User: The target is the flagellar protein FlgN from Clostridium, or possibly one domain of it: MNNKLNDILIKEKQAIGEVLNLLEQQYNLIVKDDALGLESIISNIEKSNKEIAIVEMERRKITKGRSMKEVIDEYKDKELEKNYDDCIMLLEETKMQKDSNSILLKQALNYTNAMINMLKPQDKGAINTYNSYGKIRR

The starting design is a 67-residue minibinder: MSEEEKEKLEKKLEKKIKELEKLKKVYEKMAEKEEDDPLGPIFEIFPDIAKNQVIAVALKLKKVMLL

Backbone model:
Amino acid sequence: MNNKLNDILIKEKQAIGEVLNLLEQQYNLIVKDDALGLESIISNIEKSNKEIAIVEMERRKITKGRSMKEVIDEYKDKELEKNYDDCIMLLEETKMQKDSNSILLKQALNYTNAMINMLKPQDKGAINTYNSYGKIRR
Amino acid sequence: MSEEEKEKLEKKLEKKIKELEKLKKVYEKMAEKEEDDPLGPIFEIFPDIAKNQVIAVALKLKKVMLL
Repeated sequence: MNNKLNDILIKEKQAIGEVLNLLEQQYNLIVKDDALGLESIISNIEKSNKEIAIVEMERRKITKGRSMKEVIDEYKDKELEKNYDDCIMLLEETKMQKDSNSILLKQALNYTNAMINMLKPQDKGAINTYNSYGKIRR
Repeated sequence: MSEEEKEKLEKKLEKKIKELEKLKKVYEKMAEKEEDDPLGPIFEIFPDIAKNQVIAVALKLKKVMLL
């Protein structure tokens, strides 16, 4: 159990770190107004999200409703504690990066929609659908 | 780019948006599972990440439409 849980946390740490790295790349691509680049990393982000989900569900099966604090205190395993703390730190950084990217993406979409409305006064259903995505928050 | 190439690209991007919307719903369902642990909220970020992905594809689609 202890070695298996530690291996799972190492995999989770690596997977969260990869999502964070991809979201940092996404941020830079938004700033550069690089729509081709933004599209090009989508599959990598999807793959990384799937890996996190798989590993996190495996962690939950092993801990069976016990908190990681209870498990770490029971086994007194410093490597387990460090890998868990690393996962928490990476998750918090990922939350911050995701929120920053969301703000910039919404601003970029709103600007592009305004340009389209100015150049093409007649709305099509497809354009209206994508407008609503830019207004999901707020 | 030709009008045929533009239309083909637009349809491809629209299909990708629909795929990402379905994935977002899967993630929303995963996030409904409670976990009383600091890593528990990890599923709560996935719907927002998928939403950002939808917006990113929508940006490319709209720029193609302006060509």

Where do they meet?

Model: Mostly along the binder's second helix. Its L39, I42, F43, I45 and I49 cover a stretch of target helices that includes L23, I52, A53, I88 and L91, while its far end reaches target L105, L109 and I116. Charged target residues such as E46, R59 and R60 border the site. Every structure and binding outcome here is a computer prediction, not a measurement. Each design is made from the baseline, the best so far, and its edits carry forward only if it improves on it.

User: True or false: L13V, D37G and L61F together change binding very little.

Model: True, predicted binding is about the same. Binder positions 13 and 61 make little or no contact. Loop residue D37 gives up a salt bridge to target R59 and hydrogen bonds to target M68 and Y84, so these links appear dispensable here.

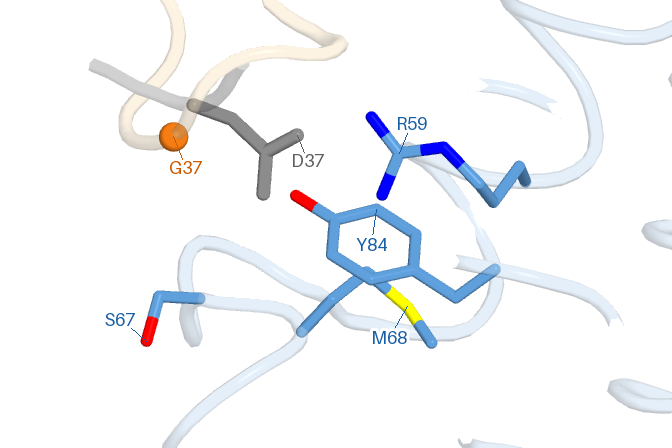
D37G near target R59, M68 and Y84, with the old side chain gray, the new one orange and target residues blue. These views use one predicted model apiece and draw its polar contacts as dashes; a bond that most other predictions lack is treated as absent in the text.

User: K16R with K63P would impair recognition of the target. True?

Model: True, predicted recognition is severely impaired. Binder R16 keeps the salt bridge to target E46, but P63 loses the one to target D33, and the binder shifts. Proline tends to disrupt helices, making it the likelier culprit.

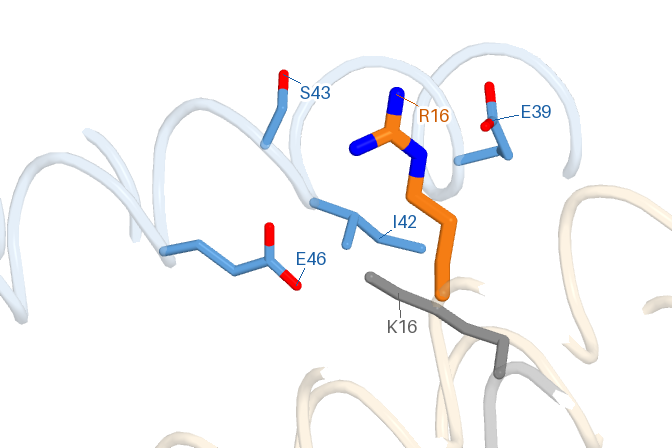
K16R near target I42 and E46.

User: How would E14V, E35W and D36I change the interaction?

Model: They are predicted to weaken it. Binder position 14 stays out of contact, W35 lies against target R60 as the glutamate does, and I36 reaches target G65 and R66. Trading acidic loop residues for greasy ones may suit this arginine-rich edge poorly.

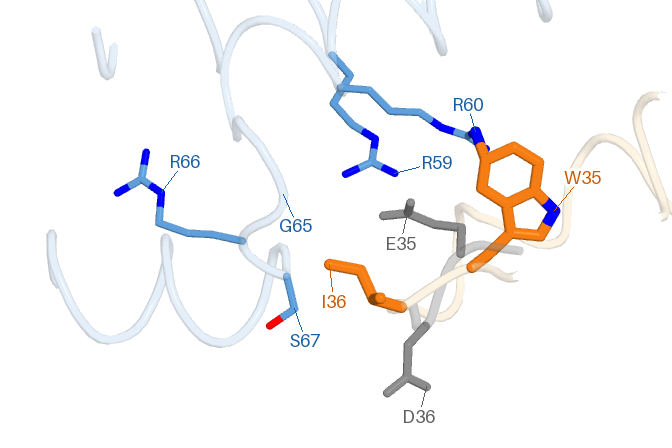
E35W and D36I near target R60, G65 and R66.

User: Will E35K, L59F and M65E let the binder engage more strongly?

Model: No, less strongly, by prediction. Binder K35 loses touch with target R60. F59 adds target A35, L38 and T112 but leaves L109, and E65 keeps its backbone hydrogen bond to target K120 while meeting I116. The added contacts bring no net benefit.

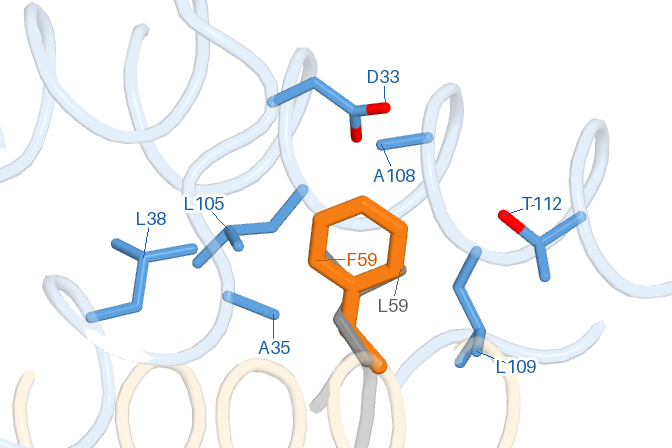
L59F near target A35, L38, A108 and T112.

User: Can you say whether the binder attaches better after E35K and D37M?

Model: No, it is expected to attach less well. Binder K35 again leaves target R60, and M37 loses the aspartate's polar links. Since a design with D37G holds steady, the trouble may be methionine's bulk or the positive charge near the target's arginines.

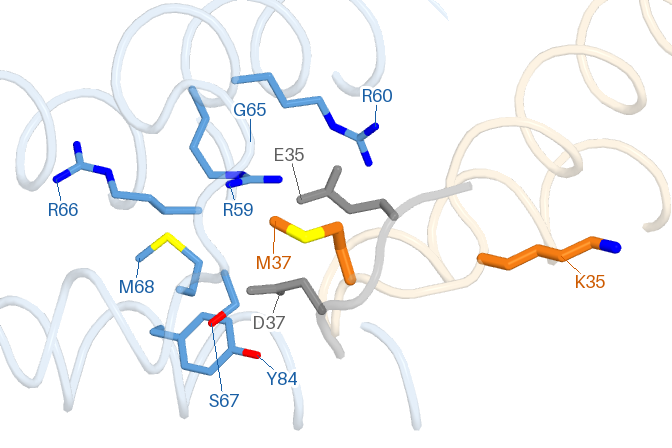
D37M and E35K near target R59, R60 and Y84.

User: True or false: K16E, L23M and F46A change binding very little.

Model: False; predicted binding improves, and this becomes the baseline. Binder A46 gives up the ring's contacts with target I52 and A53 but forms a backbone hydrogen bond to target N49. Binder Y27 and M30 now reach target K50 and M57, so removing the ring may let the first helix settle closer. That could offset E16 replacing a salt bridge to target E46 with a like-charge pairing, and M23 losing contact, though no edit is isolated.

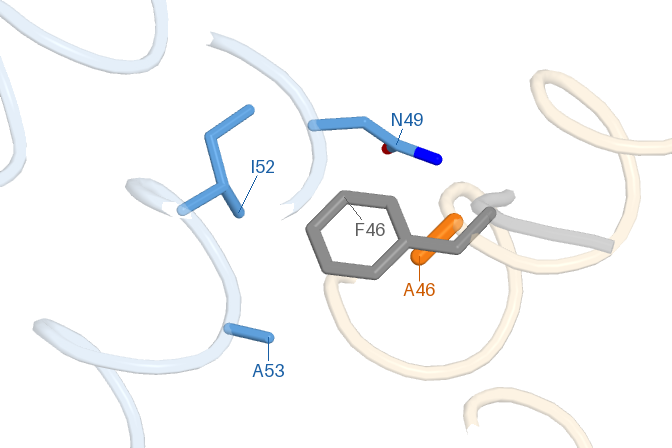
F46A near target N49, I52 and A53.

User: F43L, Q53F and L67M would impair recognition. True?

Model: True, the predicted loss is large. Binder L43 no longer reaches target M57 and R60. F53 touches more of the target but cannot make glutamine's hydrogen bonds to target Q26 and the I42 backbone. Position 67 is peripheral, so the lost ring at 43 or the added one at 53 probably matters more.

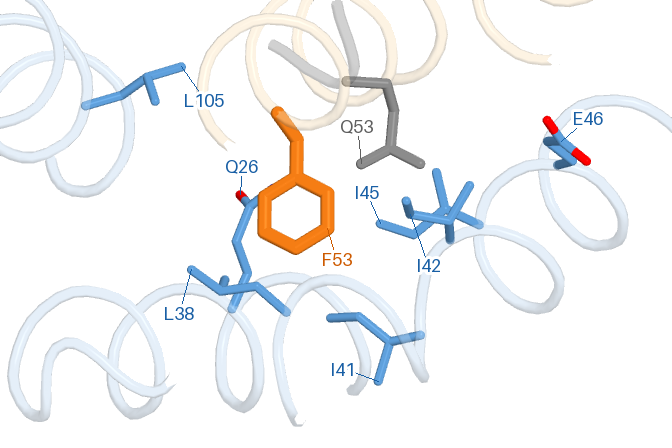
Q53F near target Q26, L38, I42 and I45.

User: How would E16I and I42Y change the interaction?

Model: They would weaken it greatly in the prediction. Binder I16 removes the like-charge pairing with target E46. Binder Y42, however, loses target E12, I16 and E56, keeping I52 and L91 and hydrogen-bonding to N49. A long polar ring may fit poorly where the compact isoleucine sits.

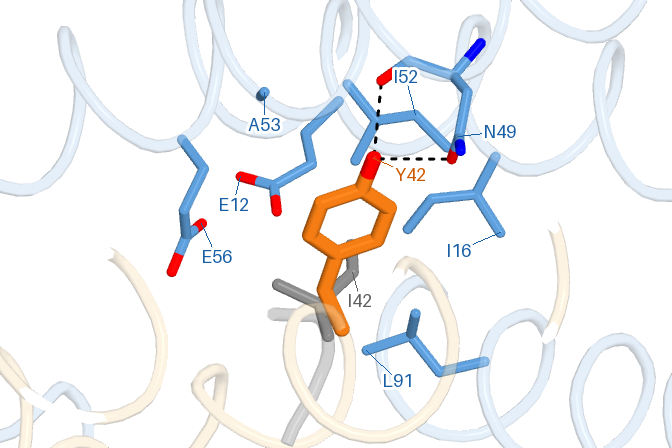
I42Y near target I16, N49, I52 and L91.

User: Will D48L and I49R let it engage more strongly?

Model: No, predicted engagement is weaker. Binder L48 loses the salt bridge to target K98, and R49 leaves target L23 to pair with E46. The binder shifts, perhaps because the charged and hydrophobic positions have swapped places.

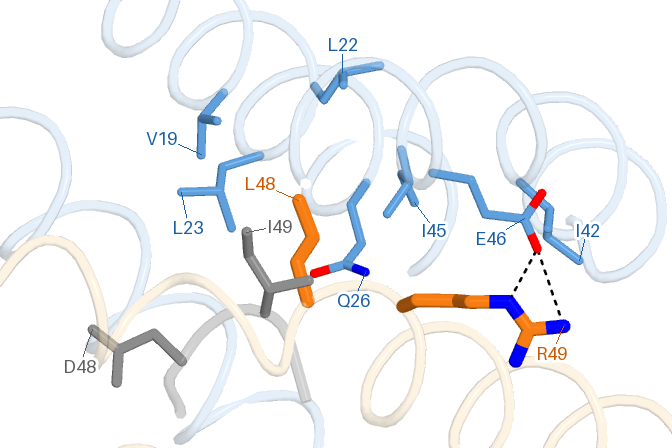
I49R and D48L near target L23, I45 and E46, with the old binder laid onto the new pose.

User: Does it attach better after A46S, A58V and K62V?

Model: No, it is predicted to attach less well, and its position shifts. Binder S46 loses the backbone bond to target N49, and V58 only grazes the target. V62 drops lysine's contacts with target T112, N113 and I116, possibly because it is too short.

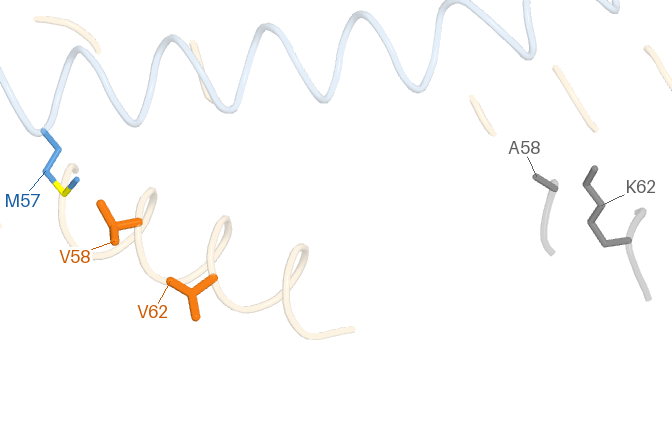
K62V and A58V with target M57, the old binder laid onto the new pose.

User: True or false: M1S and E28A change binding very little.

Model: False; computed binding improves, making this the new baseline. Neither position touches the target steadily, before or after. Elsewhere, binder K12 meets target I42 and binder E19 pairs with target K50, while binder Y27 lets go of target N49 and K50. The effect seems indirect, and the contacts do not settle its cause.

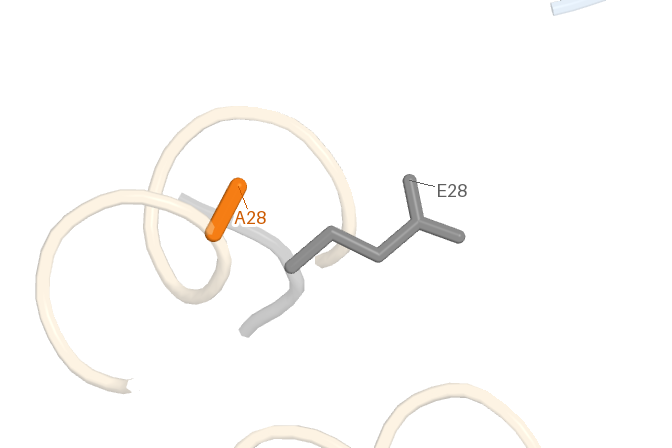
E28A, with the old binder laid onto the new pose and no target residue close enough to draw.

User: E19K, E34T and E35K would impair recognition. True?

Model: Not true; predicted recognition stays steady. Binder position 19 trades a salt bridge with target K50 for one with target E46, so either charge finds a partner. T34 still touches target R60. Position 35 has no steady contact in this baseline, which may be why lysine is tolerated now.

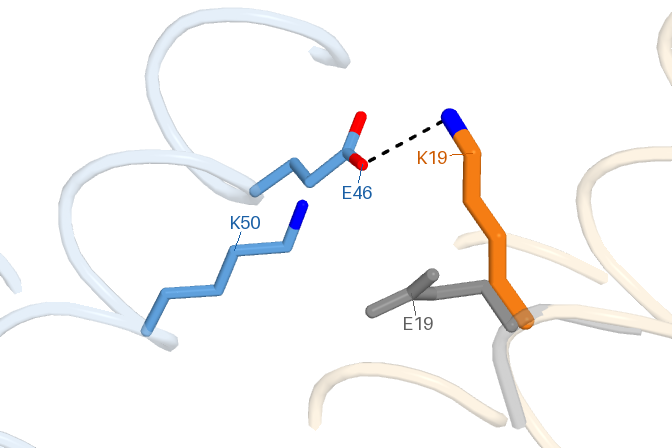
E19K near target E46 and K50.

User: How would I45D, Q53V and K62L change the interaction?

Model: They are predicted to weaken it sharply, with the binder docking differently. Binder D45 abandons target L91, K95 and K98 for R59, V53 loses glutamine's hydrogen bonds, and L62 leaves target I116. Putting a charge on the hydrophobic face at 45 is a plausible cause.

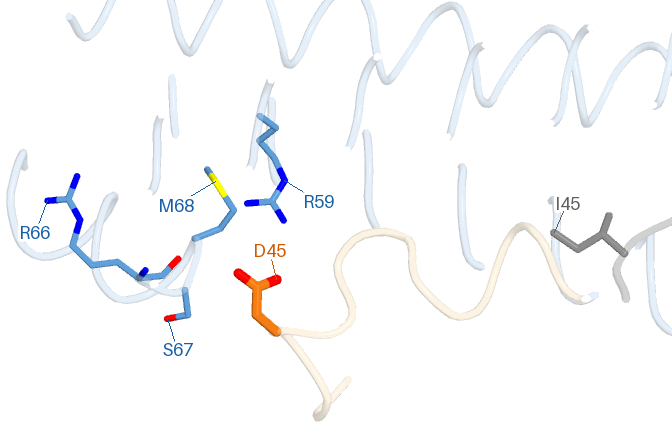
I45D near target R59, with the old binder laid onto the new pose.

User: Will P38I, G40Y and A46T let it engage more strongly?

Model: No, far less strongly, as modelled. Binder I38 keeps target I88 and adds Y84, T46 keeps its bond to target N49 and adds I52, and Y40 finds no steady partner. These contacts explain little, but replacing proline and glycine may distort the turn into the second helix.

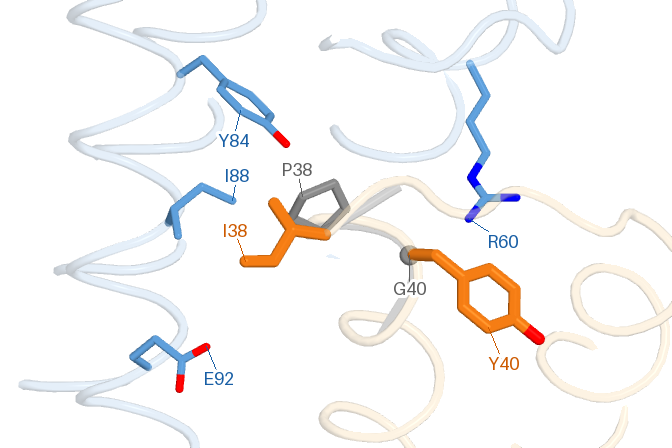
P38I and G40Y near target R60, Y84 and I88.

User: Does it attach better after E34Q, I45L and Q53I?

Model: No, the prediction is about as before. Binder Q34 stays against target R60, and L45 keeps target K95 and K98 while trading L91 for T94. I53 loses the hydrogen bonds but still rests on target I42 and I45. Those bonds therefore seem optional, and their loss alone is unlikely to explain the Q53F and Q53V designs.

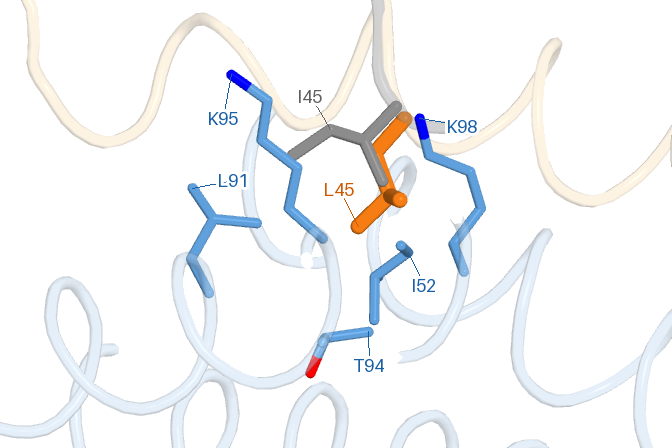
I45L near target L91, T94, K95 and K98.

User: True or false: P38I, K60W and K63Y change binding very little.

Model: False; predicted binding deteriorates badly. Binder W60 keeps target E39 but loses A35, and Y63 replaces the salt bridge to target D33 with a hydrogen bond. Lysines may suit this acidic patch better. Binder I38 still touches target I88, but P38I also features in another large drop, so it is a suspect too.

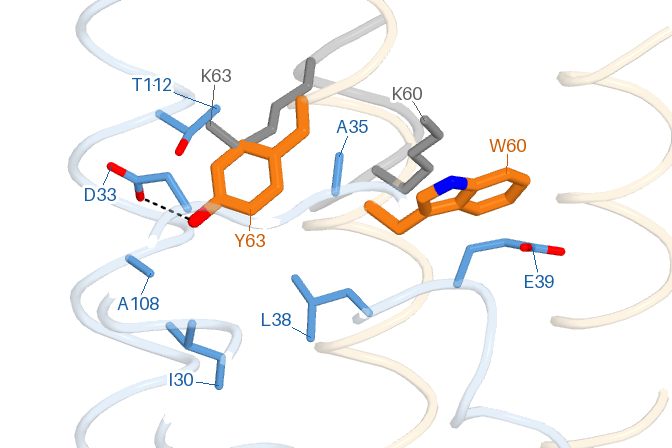
K63Y and K60W near target D33, A35 and E39.

User: L39I and I55V would impair recognition. True?

Model: True, recognition is expected to suffer. Binder I39 keeps target Y84, C87 and I88 but loses R59 and L91, while V55 exchanges target K106 for L109. Both remain hydrophobic, which suggests that shape matters at one or both positions.

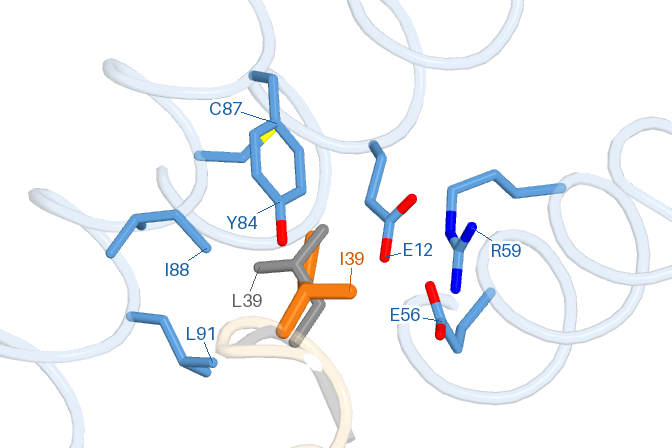
L39I near target Y84, C87, I88 and L91.

User: How would F43V and I49H change the interaction?

Model: They would weaken it greatly, according to the prediction, and shift the binder. Binder V43 loses the ring's hold on target A53, E56, M57 and R60. H49 leaves target L23, N49 and K98 for E46. Shrinking 43 and making 49 polar probably undercut the central packing.

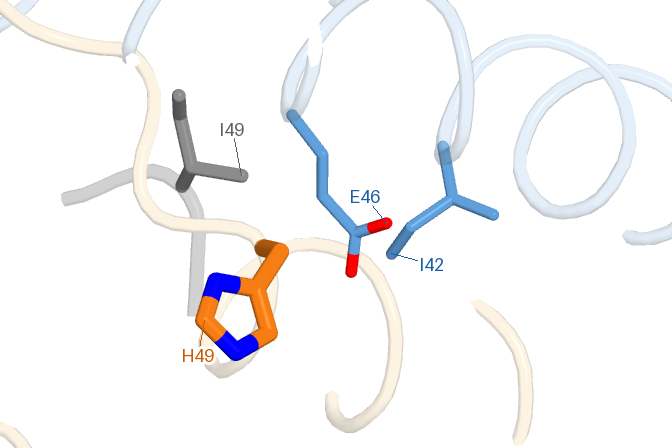
I49H near target I42 and E46, with the old binder laid onto the new pose.

User: Will E21G, Y27R and I42L let it engage more strongly?

Model: No, predicted engagement is much weaker. Binder L42 keeps its neighbours and adds target E12 and I16, but R27 loses tyrosine's contact with target A53 and M57. G21 makes no contact, though glycine can destabilize a helix. The blame cannot be assigned to one edit.

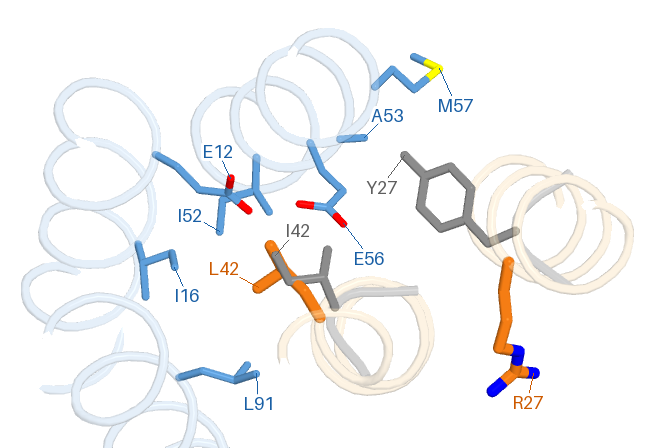
I42L and Y27R near target I52, A53, M57 and L91.

User: Which design is best overall?

Model: The one carrying K16E, L23M and F46A plus M1S and E28A. It is predicted to bind far better than the start, with a confidently modelled interface: SSEEEKEKLEKKLEKEIKELEKMKKVYAKMAEKEEDDPLGPIFEIAPDIAKNQVIAVALKLKKVMLL

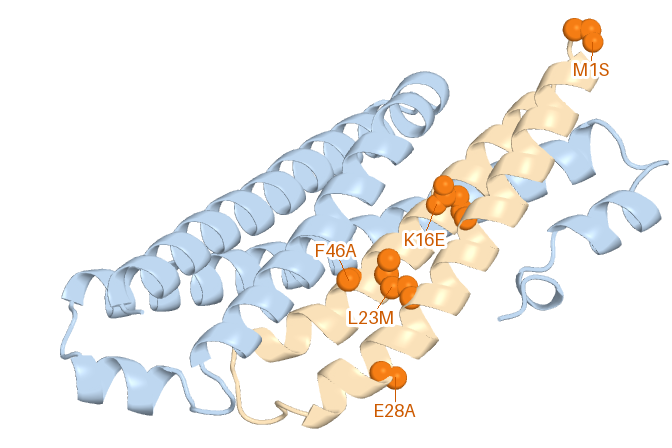
The final complex, with the target pale blue, the binder pale orange and side chains that differ from the start as orange spheres.

User: What does this target want from a binder?

Model: The predictions favor a helix with a closely fitted hydrophobic face, though grouped edits make each preference an inference. On the binder, that means leucine at 39 against target Y84, I88 and L91, isoleucine at 42 against target I52 and L91, and phenylalanine at 43 over target A53 and M57, alongside binder Y27. Position 45 takes isoleucine or leucine, 49 favors isoleucine by target L23, and 46 fares best in designs with alanine.

Around that core, they favor binder D48 pairing with target K98, K63 with target D33, and a lysine at 62 reaching target I116. Binder 53 accepts glutamine or isoleucine, and 19 either charge.

They argue against charged or polar side chains at binder 42, 45 and 49, a smaller residue at 43, proline or glycine introduced into the helices, and bulky replacements for P38 and G40. Extra contacts alone do not reliably improve predicted binding.